# Tuning a helical minibinder against RelE

## The starting design

The target was the addiction module toxin RelE from Alphaproteobacteria, possibly a single domain of it, and the binder was a 78-residue miniprotein. Nothing was measured in the lab: every structure and every mutation's effect came from computation.

Target: MDKAPVHTVVATLAFQKRAKALGVSEAELNAIYDLYQSNPGFGKVEPRTGGLRKGRVAKAATGKSGGYRVFSFFADAANPVFLLWMIDKTDDDSLTGEQKNAFKAALAKLKKELRK

Starting binder: MDKEFKKIKKEFEKEFLKAYAKAKSSKEEVIISISFFIHLVMADDNPDLSEEETVKFLDDLKKFYKKLKDKRFKKKKK

Here is the predicted structure of the unmutated complex.
């Protein structure tokens, strides 16, 4: 009975492996997927990254100001939202200049491929 | 201490190669390649790369995986 319109979410291999390494539960993963299915533009664009978004997501059980940061890319409504990476709030969530350059280059390649 | 990280890297590489072997389009290949690259860049002992070095790395990674696909194809078929 899934007739409600939802947006396509692509959870990349890096995102899935990172979530597992962080101990993200199945319920938490499903909540993240539901969020992006309903709101594919969730999060704020990180400057100089080619459109990488960082979204703050609460942990299910004990949201003591913490949670996860989900890194995503959403070009437009004609394309899926891609979940690319995630970190725990307790980790340093600042991207280095070189990491921003890397995302910029990677997302430029993805954008080109999506327009084919 | 690096042993555990190297083991995780190798296991991720195997899963990544399996996914790449199943890719049916260039779009899927690009998504898989970007995902592997993001893992490498965001891991604790990732290299710092310029924008130009990143583009070259992604191109080289694509060529590397294409060679692996061709090698498996030659072994199994003909």
């Amino acid at each position: 009975m899934d007739k409600a319109p939802v947006h396509t979410v692509v959870a990349t291999l890096a995102f899935q492996k990172r979530a597992k390494a962080l101990g993200v539960s199945e319920a938490e993963l499903n909540a993240i997927y539901d969020l992006y299915q309903s709101n594919p533009g969730f999060g704020k664009v990180e400057p100089r990254t080619g459109g990488l978004r960082k979204g703050r997501v609460a942990k299910a059980a004990t949201g003591k100001s913490g949670g996860y940061r989900v890194f995503s890319f959403f070009a437009d409504a004609a394309n899926p939202v891609f979940l690319l990476w995630m970190i725990d709030k307790t980790d340093d969530d600042s991207l280095t200049g070189e990491q921003k350059n890397a995302f910029k280059a990677a997302l430029a390649k993805l954008k080109k491929e999506l327009r084919k | 201490m690096d042993k555990e990280f190297k083991k995780i890297k190798k296991e991720f590489e195997k899963e990544f190669l399996k996914a790449y072997a199943k890719a049916k389009s260039s779009k899927e290949e690009v998504i898989i390649s970007i995902s592997f690259f993001i893992h490498l860049v965001m891991a604790d002992d990732n290299p710092d790369l310029s924008e130009e070095e990143t583009v070259k790395f992604l191109d080289d990674l694509k060529k590397f995986y294409k060679k692996l696909k061709d090698k498996r194809f030659k072994k199994k078929k003909k």

The binder's second helix supplied most of the interface. Its Val30, Ile34, Phe37 and Val41 lay along a target helix running from Glu98 to Leu114, while its Ile31, Ile38 and Met42 reached the target's strand residues Phe82, Leu84 and Trp85. Binder Glu15 in helix 1 and Asp59 in helix 3 formed salt bridges with target Lys17 and Lys109, respectively. This design was the first baseline.

## Round 1: I34K+V41A

In helix 2, binder Ile34 rested against target Ala106 and Leu110, and Val41 against target Gln99 and Ala102. Predicted affinity fell steeply with the two mutations, which were discarded. The variant had no reliable docked position. Lysine probably brought a charge into a greasy patch while alanine left a gap, but their effects were not separated.

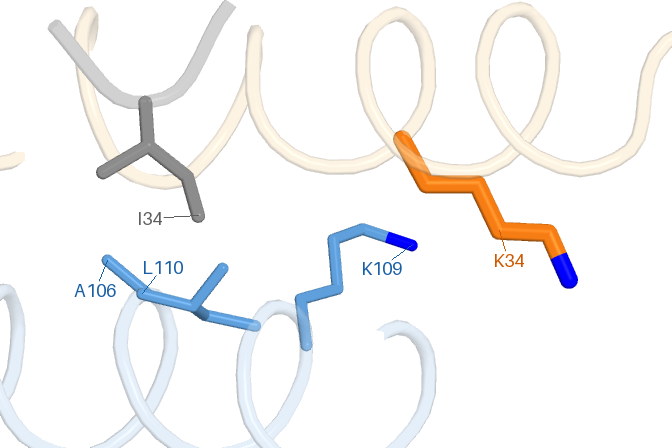
I34K overlaid on the earlier pose near target Ala106, Lys109 and Leu110, with the old side chain gray, the new one orange and target residues blue. In every panel, a dashed line is a polar contact in that particular model; the text goes by what most predictions agree on, which may be fewer bonds.

## Round 2: F16Q+L49K

Binder Phe16 in helix 1 had no consistent target partner, and the loop residue Leu49 only grazed target Glu98. The pair was predicted to weaken binding and was dropped. Its placement was uncertain, and the old contacts offered little explanation, though losing two hydrophobic side chains might have loosened the binder's own fold.

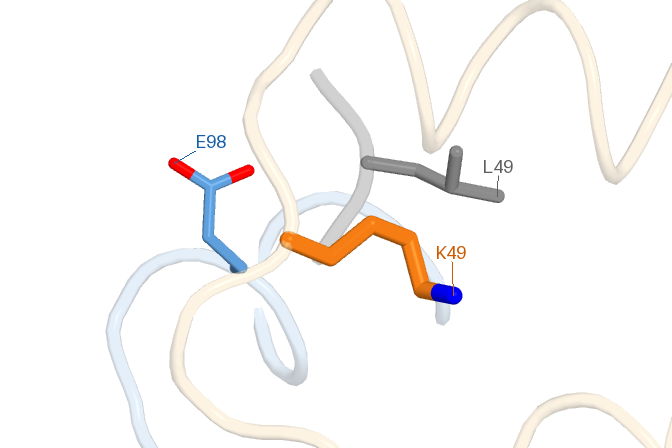
L49K overlaid on the earlier pose, with target Glu98.

## Round 3: S35F+E51R+L58D

Binder Ser35 hydrogen-bonded to the backbone of target Leu13 and Ala14. In helix 3, Glu51 brushed target Lys104 and Ala105, and Leu58 leaned on target Ala106 and Lys109. The variant scored far below the baseline and was set aside. No dependable pose emerged. Each mutation was a plausible cause: phenylalanine lacked the hydroxyl, arginine put positive charge near a lysine, and aspartate removed nonpolar packing.

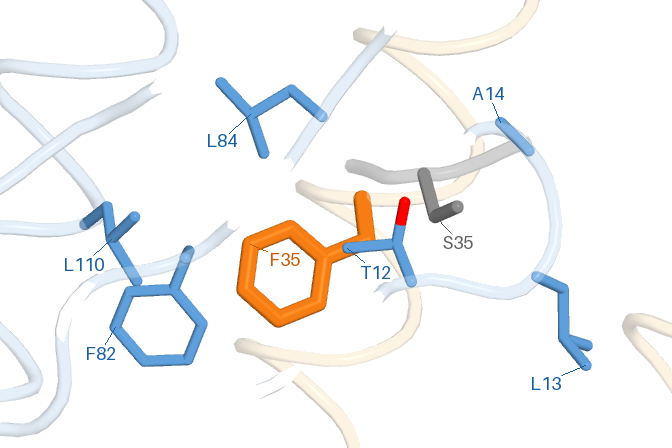
S35F among target Thr12, Leu13, Ala14, Phe82, Leu84 and Leu110.

## Round 4: I31V+K56E

Binder Ile31 in helix 2 touched target Phe82, whereas Lys56 in helix 3 made no lasting target contact. Predicted affinity rose, and the variant became the baseline. Val31 still met Phe82, Glu56 stayed off the interface, and binder Thr54 lost contact with target Ala102. A smaller branched side chain apparently sufficed at 31, but the contacts did not explain the gain.

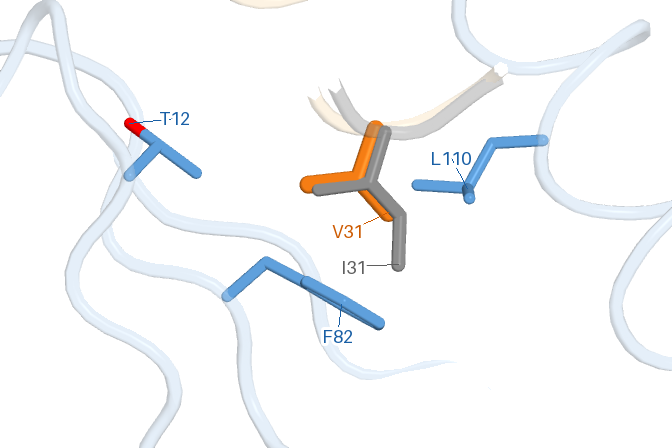
I31V with target Thr12, Phe82 and Leu110.

## Round 5: D48L+V55S

Neither the binder's loop residue Asp48 nor Val55 in helix 3 held a regular target contact in this baseline. Replacing them was predicted to weaken binding greatly, so both were retained. The variant could not be placed with confidence. An indirect effect on the loop or on helix packing was possible.

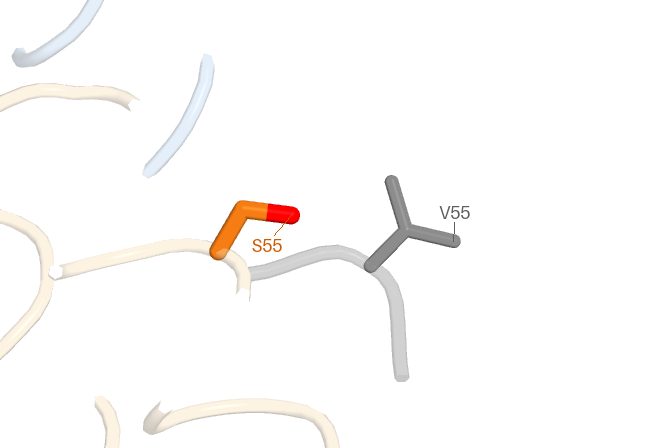
V55S overlaid on the earlier pose, with no target residue near enough to draw.

## Round 6: E15D+H39Y+V41M

Binder Glu15 paired with target Lys17. In helix 2, His39 lay against target Trp85, and Val41 against target Gln99 and Ala102. Predicted affinity was essentially unchanged, and the baseline stood. Asp15 kept the salt bridge and touched target Leu13, Tyr39 added target Ala14 and Lys17, and Met41 added target Phe103. The extra contacts brought no net benefit, although opposing effects might have cancelled.

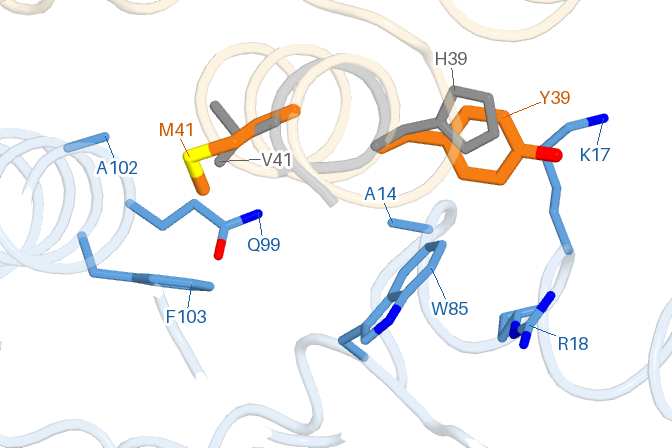
H39Y and V41M with target Ala14, Lys17, Arg18, Trp85, Gln99, Ala102 and Phe103.

## Round 7: I8L+F16Y+S26D

In helix 1, binder Ile8 had no stable target contact and Phe16 now skimmed target Leu13. Ser26 in helix 2 hydrogen-bonded to target Glu113. Together the mutations were predicted to strengthen binding, and all three were carried forward.

Tyr16 settled against Leu13, while Leu8 remained off the interface. Binder His39 gained target Ala14 and Lys17, and binder Asp48 formed a backbone hydrogen bond with target Glu98. These additions may have outweighed placing the negative Asp26 beside Glu113.

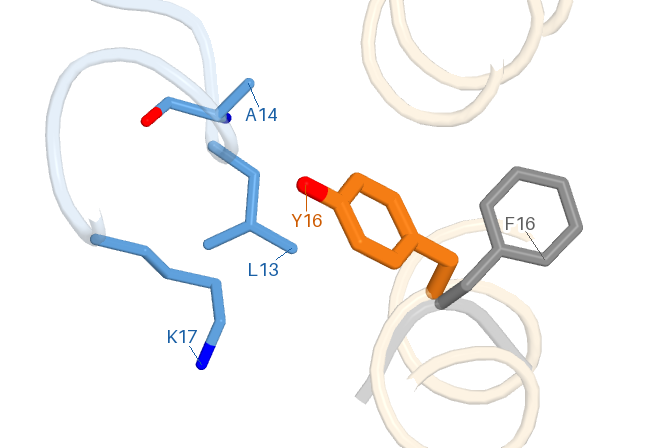
F16Y with target Leu13, Ala14 and Lys17.

## Round 8: H39E+V55S

Binder His39 now contacted target Ala14, Lys17 and Trp85, while Val55 still lacked a target partner. This variant scored below the baseline and was not kept. Glu39 formed a salt bridge with Lys17 but left Trp85, and Ser55 just reached target Lys109. Binder Ser35 also lost its bond to target Leu13, and binder Met42 lost target Leu95. The new ion pair perhaps failed to repay those losses, though V55S could have contributed.

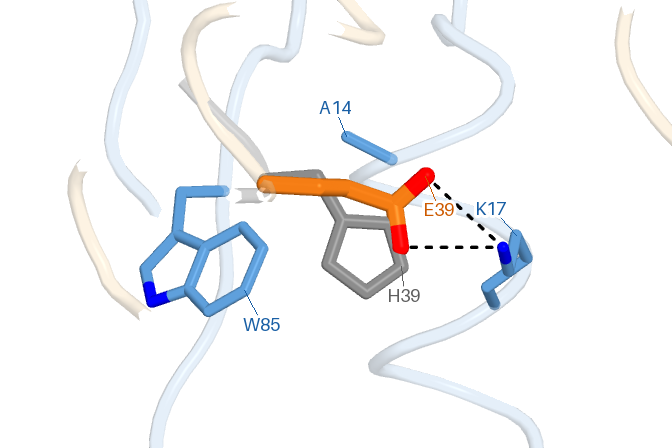
H39E with target Ala14, Lys17 and Trp85.

## Round 9: D26N+K27Y+S35M

All three sites lay in binder helix 2. Asp26 sat near target Glu113, Lys27 made a backbone hydrogen bond with Glu113 and lay against it and target Leu114, and Ser35 bonded to the target backbone. Predicted affinity dropped sharply, leaving the baseline in place. There was no trustworthy pose. As in round 3, a bulky nonpolar residue had replaced Ser35, suggesting a need for its small hydroxyl side chain, although neither round isolated it.

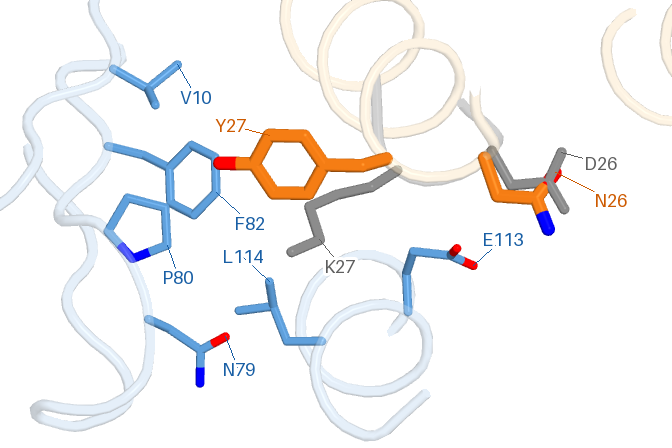
K27Y and D26N with target Val10, Asn79, Pro80, Phe82, Glu113 and Leu114.

## Round 10: T54S+K78Q

Binder Thr54 in helix 3 touched target Ala105, and the terminal Lys78 had no persistent target contact. The variant scored above the baseline and replaced it. Ser54 only brushed target Asn101, Ala102 and Ala105, and Gln78 stayed free. Binder Ile38, Glu51 and Leu58 gained target Ala106, Lys104 and Ala105, respectively, while binder Asp48 lost its hydrogen bond. Removing a methyl group may have let helix 3 settle closer, but K78Q was not tested separately.

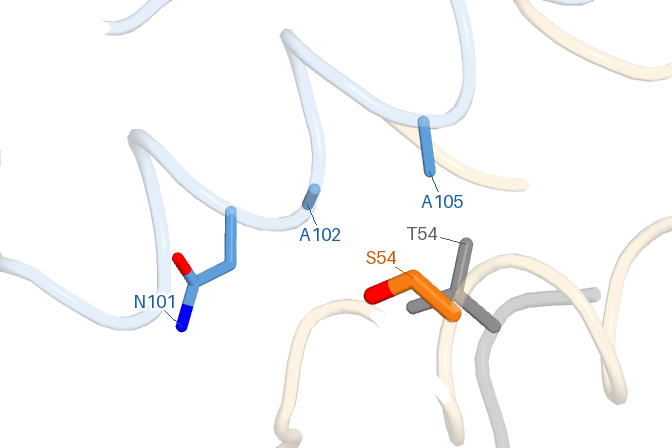
T54S with target Asn101, Ala102 and Ala105.

## Round 11: V41M+D48L+L58I

Binder Val41 met target Gln99 and Ala102, Asp48 lay near the like-charged target Glu98, and Leu58 covered target Ala105, Ala106 and Lys109. A large fall in predicted affinity ruled out the combination. Met41 kept only Ala102, Leu48 rested on Glu98, and Ile58 retained leucine's partners. Binder Glu51 lost target Asn101. Relieving the apparent repulsion at 48 was evidently no guarantee of improvement.

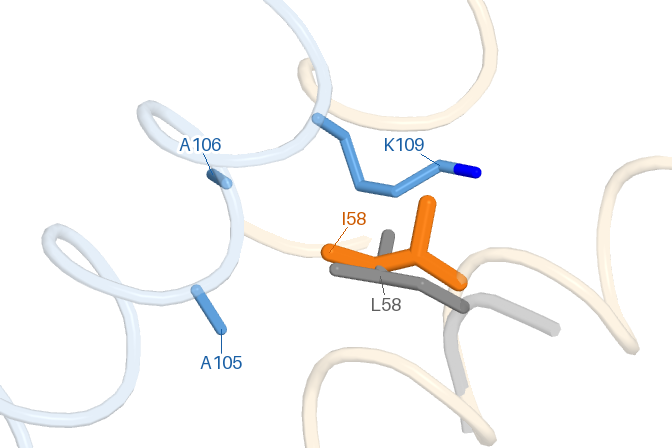
L58I with target Ala105, Ala106 and Lys109.

## Round 12: H39F+A43K

Binder His39 spanned target Ala14, Lys17 and Trp85, while Ala43, a helical turn away, had no regular target partner. The mutations were predicted to weaken binding markedly and were rejected. Phe39 lost Lys17, and binder Ile38 lost target Ala106. Lys43 touched Trp85 but approached target Arg18. Repulsion there, or the loss of a polar ring at 39, could have been responsible.

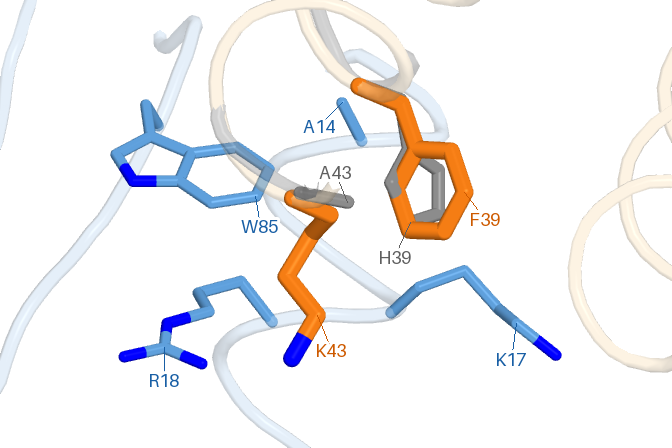
H39F and A43K with target Ala14, Lys17, Arg18 and Trp85.

## Round 13: V41M+P47I

Binder Val41 contacted target Gln99 and Ala102, and the loop's Pro47 lightly touched target Glu98. Predicted affinity declined, so the baseline held. Met41 again lost Gln99, and Ile47 made no steady contact. Because methionine had been tolerated alongside other changes in round 6, its fit probably depended on context. Losing proline's rigidity may also have mattered.

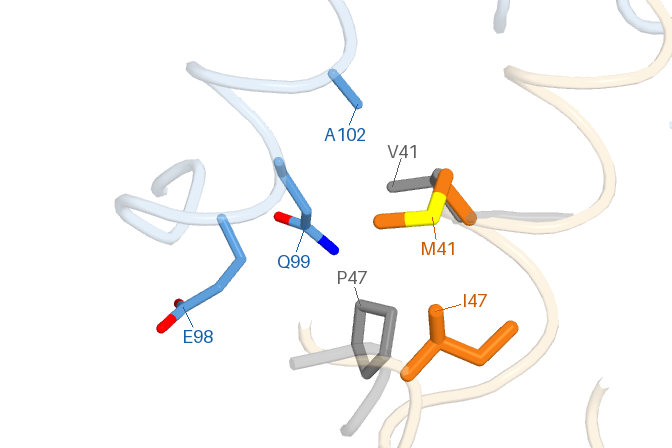
V41M and P47I with target Glu98, Gln99 and Ala102.

## Round 14: D48L+L58I+K66E

Binder Asp48 neighbored target Glu98, Leu58 lay on target Ala105, Ala106 and Lys109, and Lys66 in helix 3 was off the interface. The variant scored far below the baseline and went no further. Leu48 touched Glu98, Ile58 kept all of leucine's partners, and Glu66 found none. The contacts did not account for the drop, but D48L and L58I were both shared with round 11.

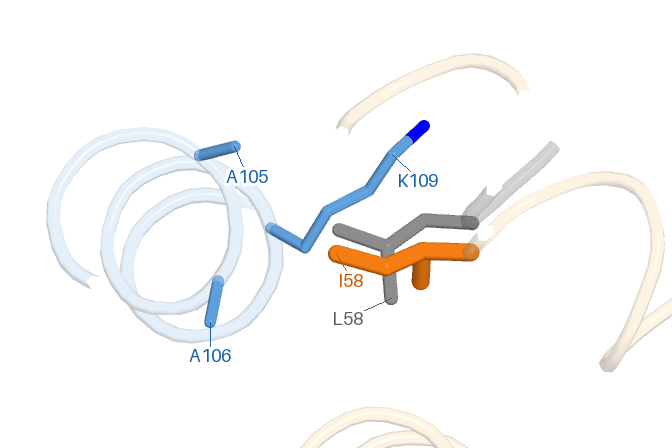
L58I beside target Ala105, Ala106 and Lys109.

## Round 15: K27L+D48L

Binder Lys27 lay against target Glu113 and Leu114, with a backbone hydrogen bond to the former, and Asp48 sat close to target Glu98. Binding was predicted to weaken severely, and neither mutation was adopted. Leu27 kept the packing but lost the bond and the positive charge, while Leu48 again met Glu98. Every variant containing D48L had fared much worse, hinting that aspartate supported the loop's shape.

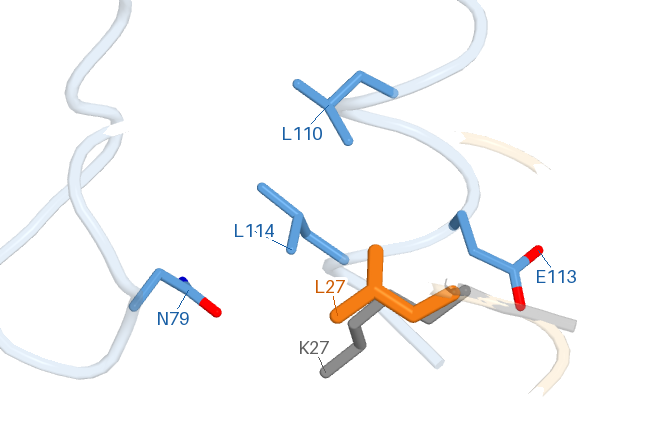
K27L with target Asn79, Leu110, Glu113 and Leu114.

## Round 16: I34W+H39V

Binder Ile34 nestled against target Ala106 and Leu110, and His39 against target Ala14, Lys17 and Trp85. Predicted affinity plunged, and the pair was abandoned. No convincing complex was modelled. Tryptophan was probably too large for a site that suited isoleucine, and valine may have been too short to replace histidine's ring.

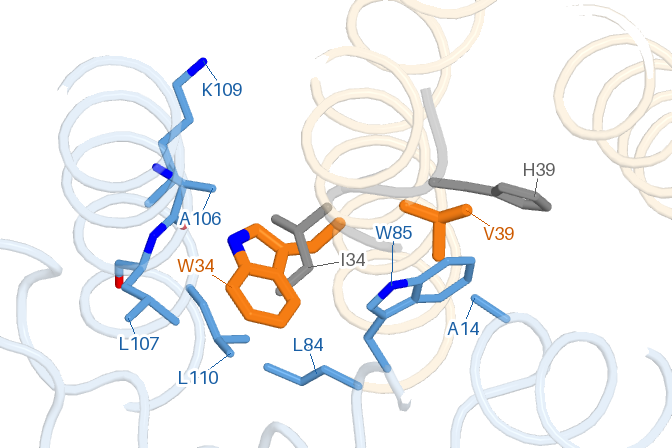
I34W and H39V with target Ala14, Leu84, Trp85, Ala106, Leu107, Lys109 and Leu110.

## Round 17: K9M+V30L+L58I

Binder Lys9 in helix 1 lacked a target partner. Val30 in helix 2 touched target Lys109, Leu110 and Glu113, and Leu58 touched target Ala105, Ala106 and Lys109. The variant scored below the baseline, which was kept. Met9 stayed uninvolved, Leu30 lost Leu110, Ile58 lost Ala105, and binder Ile38 lost Ala106. Even these conservative swaps seemed to disturb the close fit along the target helix.

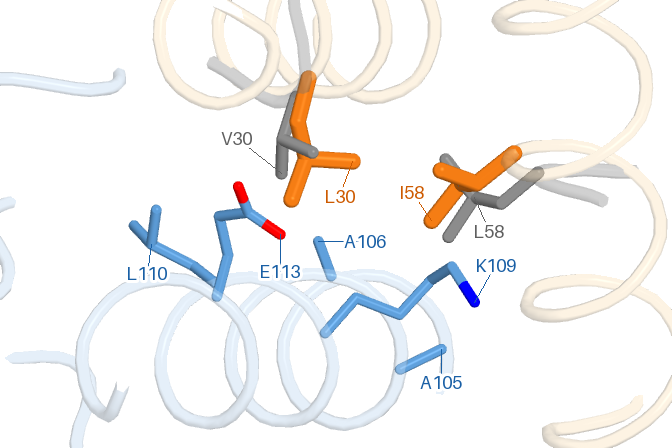
L58I and V30L with target Ala105, Ala106, Lys109, Leu110 and Glu113.

## The final design

The best design came from round 10 and carried I8L+F16Y+S26D+I31V+T54S+K56E+K78Q. Its predicted affinity was far above that of the start, and its interface was modelled with confidence.

Final binder: MDKEFKKLKKEFEKEYLKAYAKAKSDKEEVVISISFFIHLVMADDNPDLSEEESVEFLDDLKKFYKKLKDKRFKKKKQ

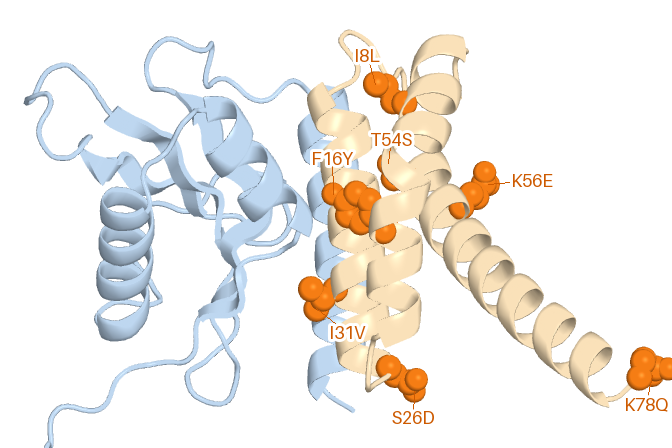
The final complex, with the target pale blue, the binder pale orange and side chains that differ from the start as orange spheres.

## What this target wants from a binder

Because mutations always came in groups, preferences at single positions remained inferences. The predictions favored a closely fitted hydrophobic face on binder helix 2. Val30, Ile34, Phe37 and Val41 lined the target helix, Val31 met target Phe82, and Ile38 and Met42 covered the region around target Trp85 and Phe103.

Around that face, they favored a small hydrogen-bonding serine at binder position 35, lysine at 27, and a polar ring at 39, with histidine retained and tyrosine apparently tolerated. Binder Tyr16 against target Leu13, a small Ser54, and Leu58 against target Ala105 and Ala106 completed the fit. Acidic binder residues at 15, 51 and 59 paired with target Lys17, Lys104 and Lys109.

The predictions disfavored variants with charge or great bulk at binder position 34, large side chains at 35, lysine at 43 near target Arg18, leucine at 48, or isoleucine or aspartate at 58. Close contact lists alone were a poor guide: the best design kept Asp26 and Asp48 beside acidic target residues, and variants that replaced either were predicted to bind much more weakly.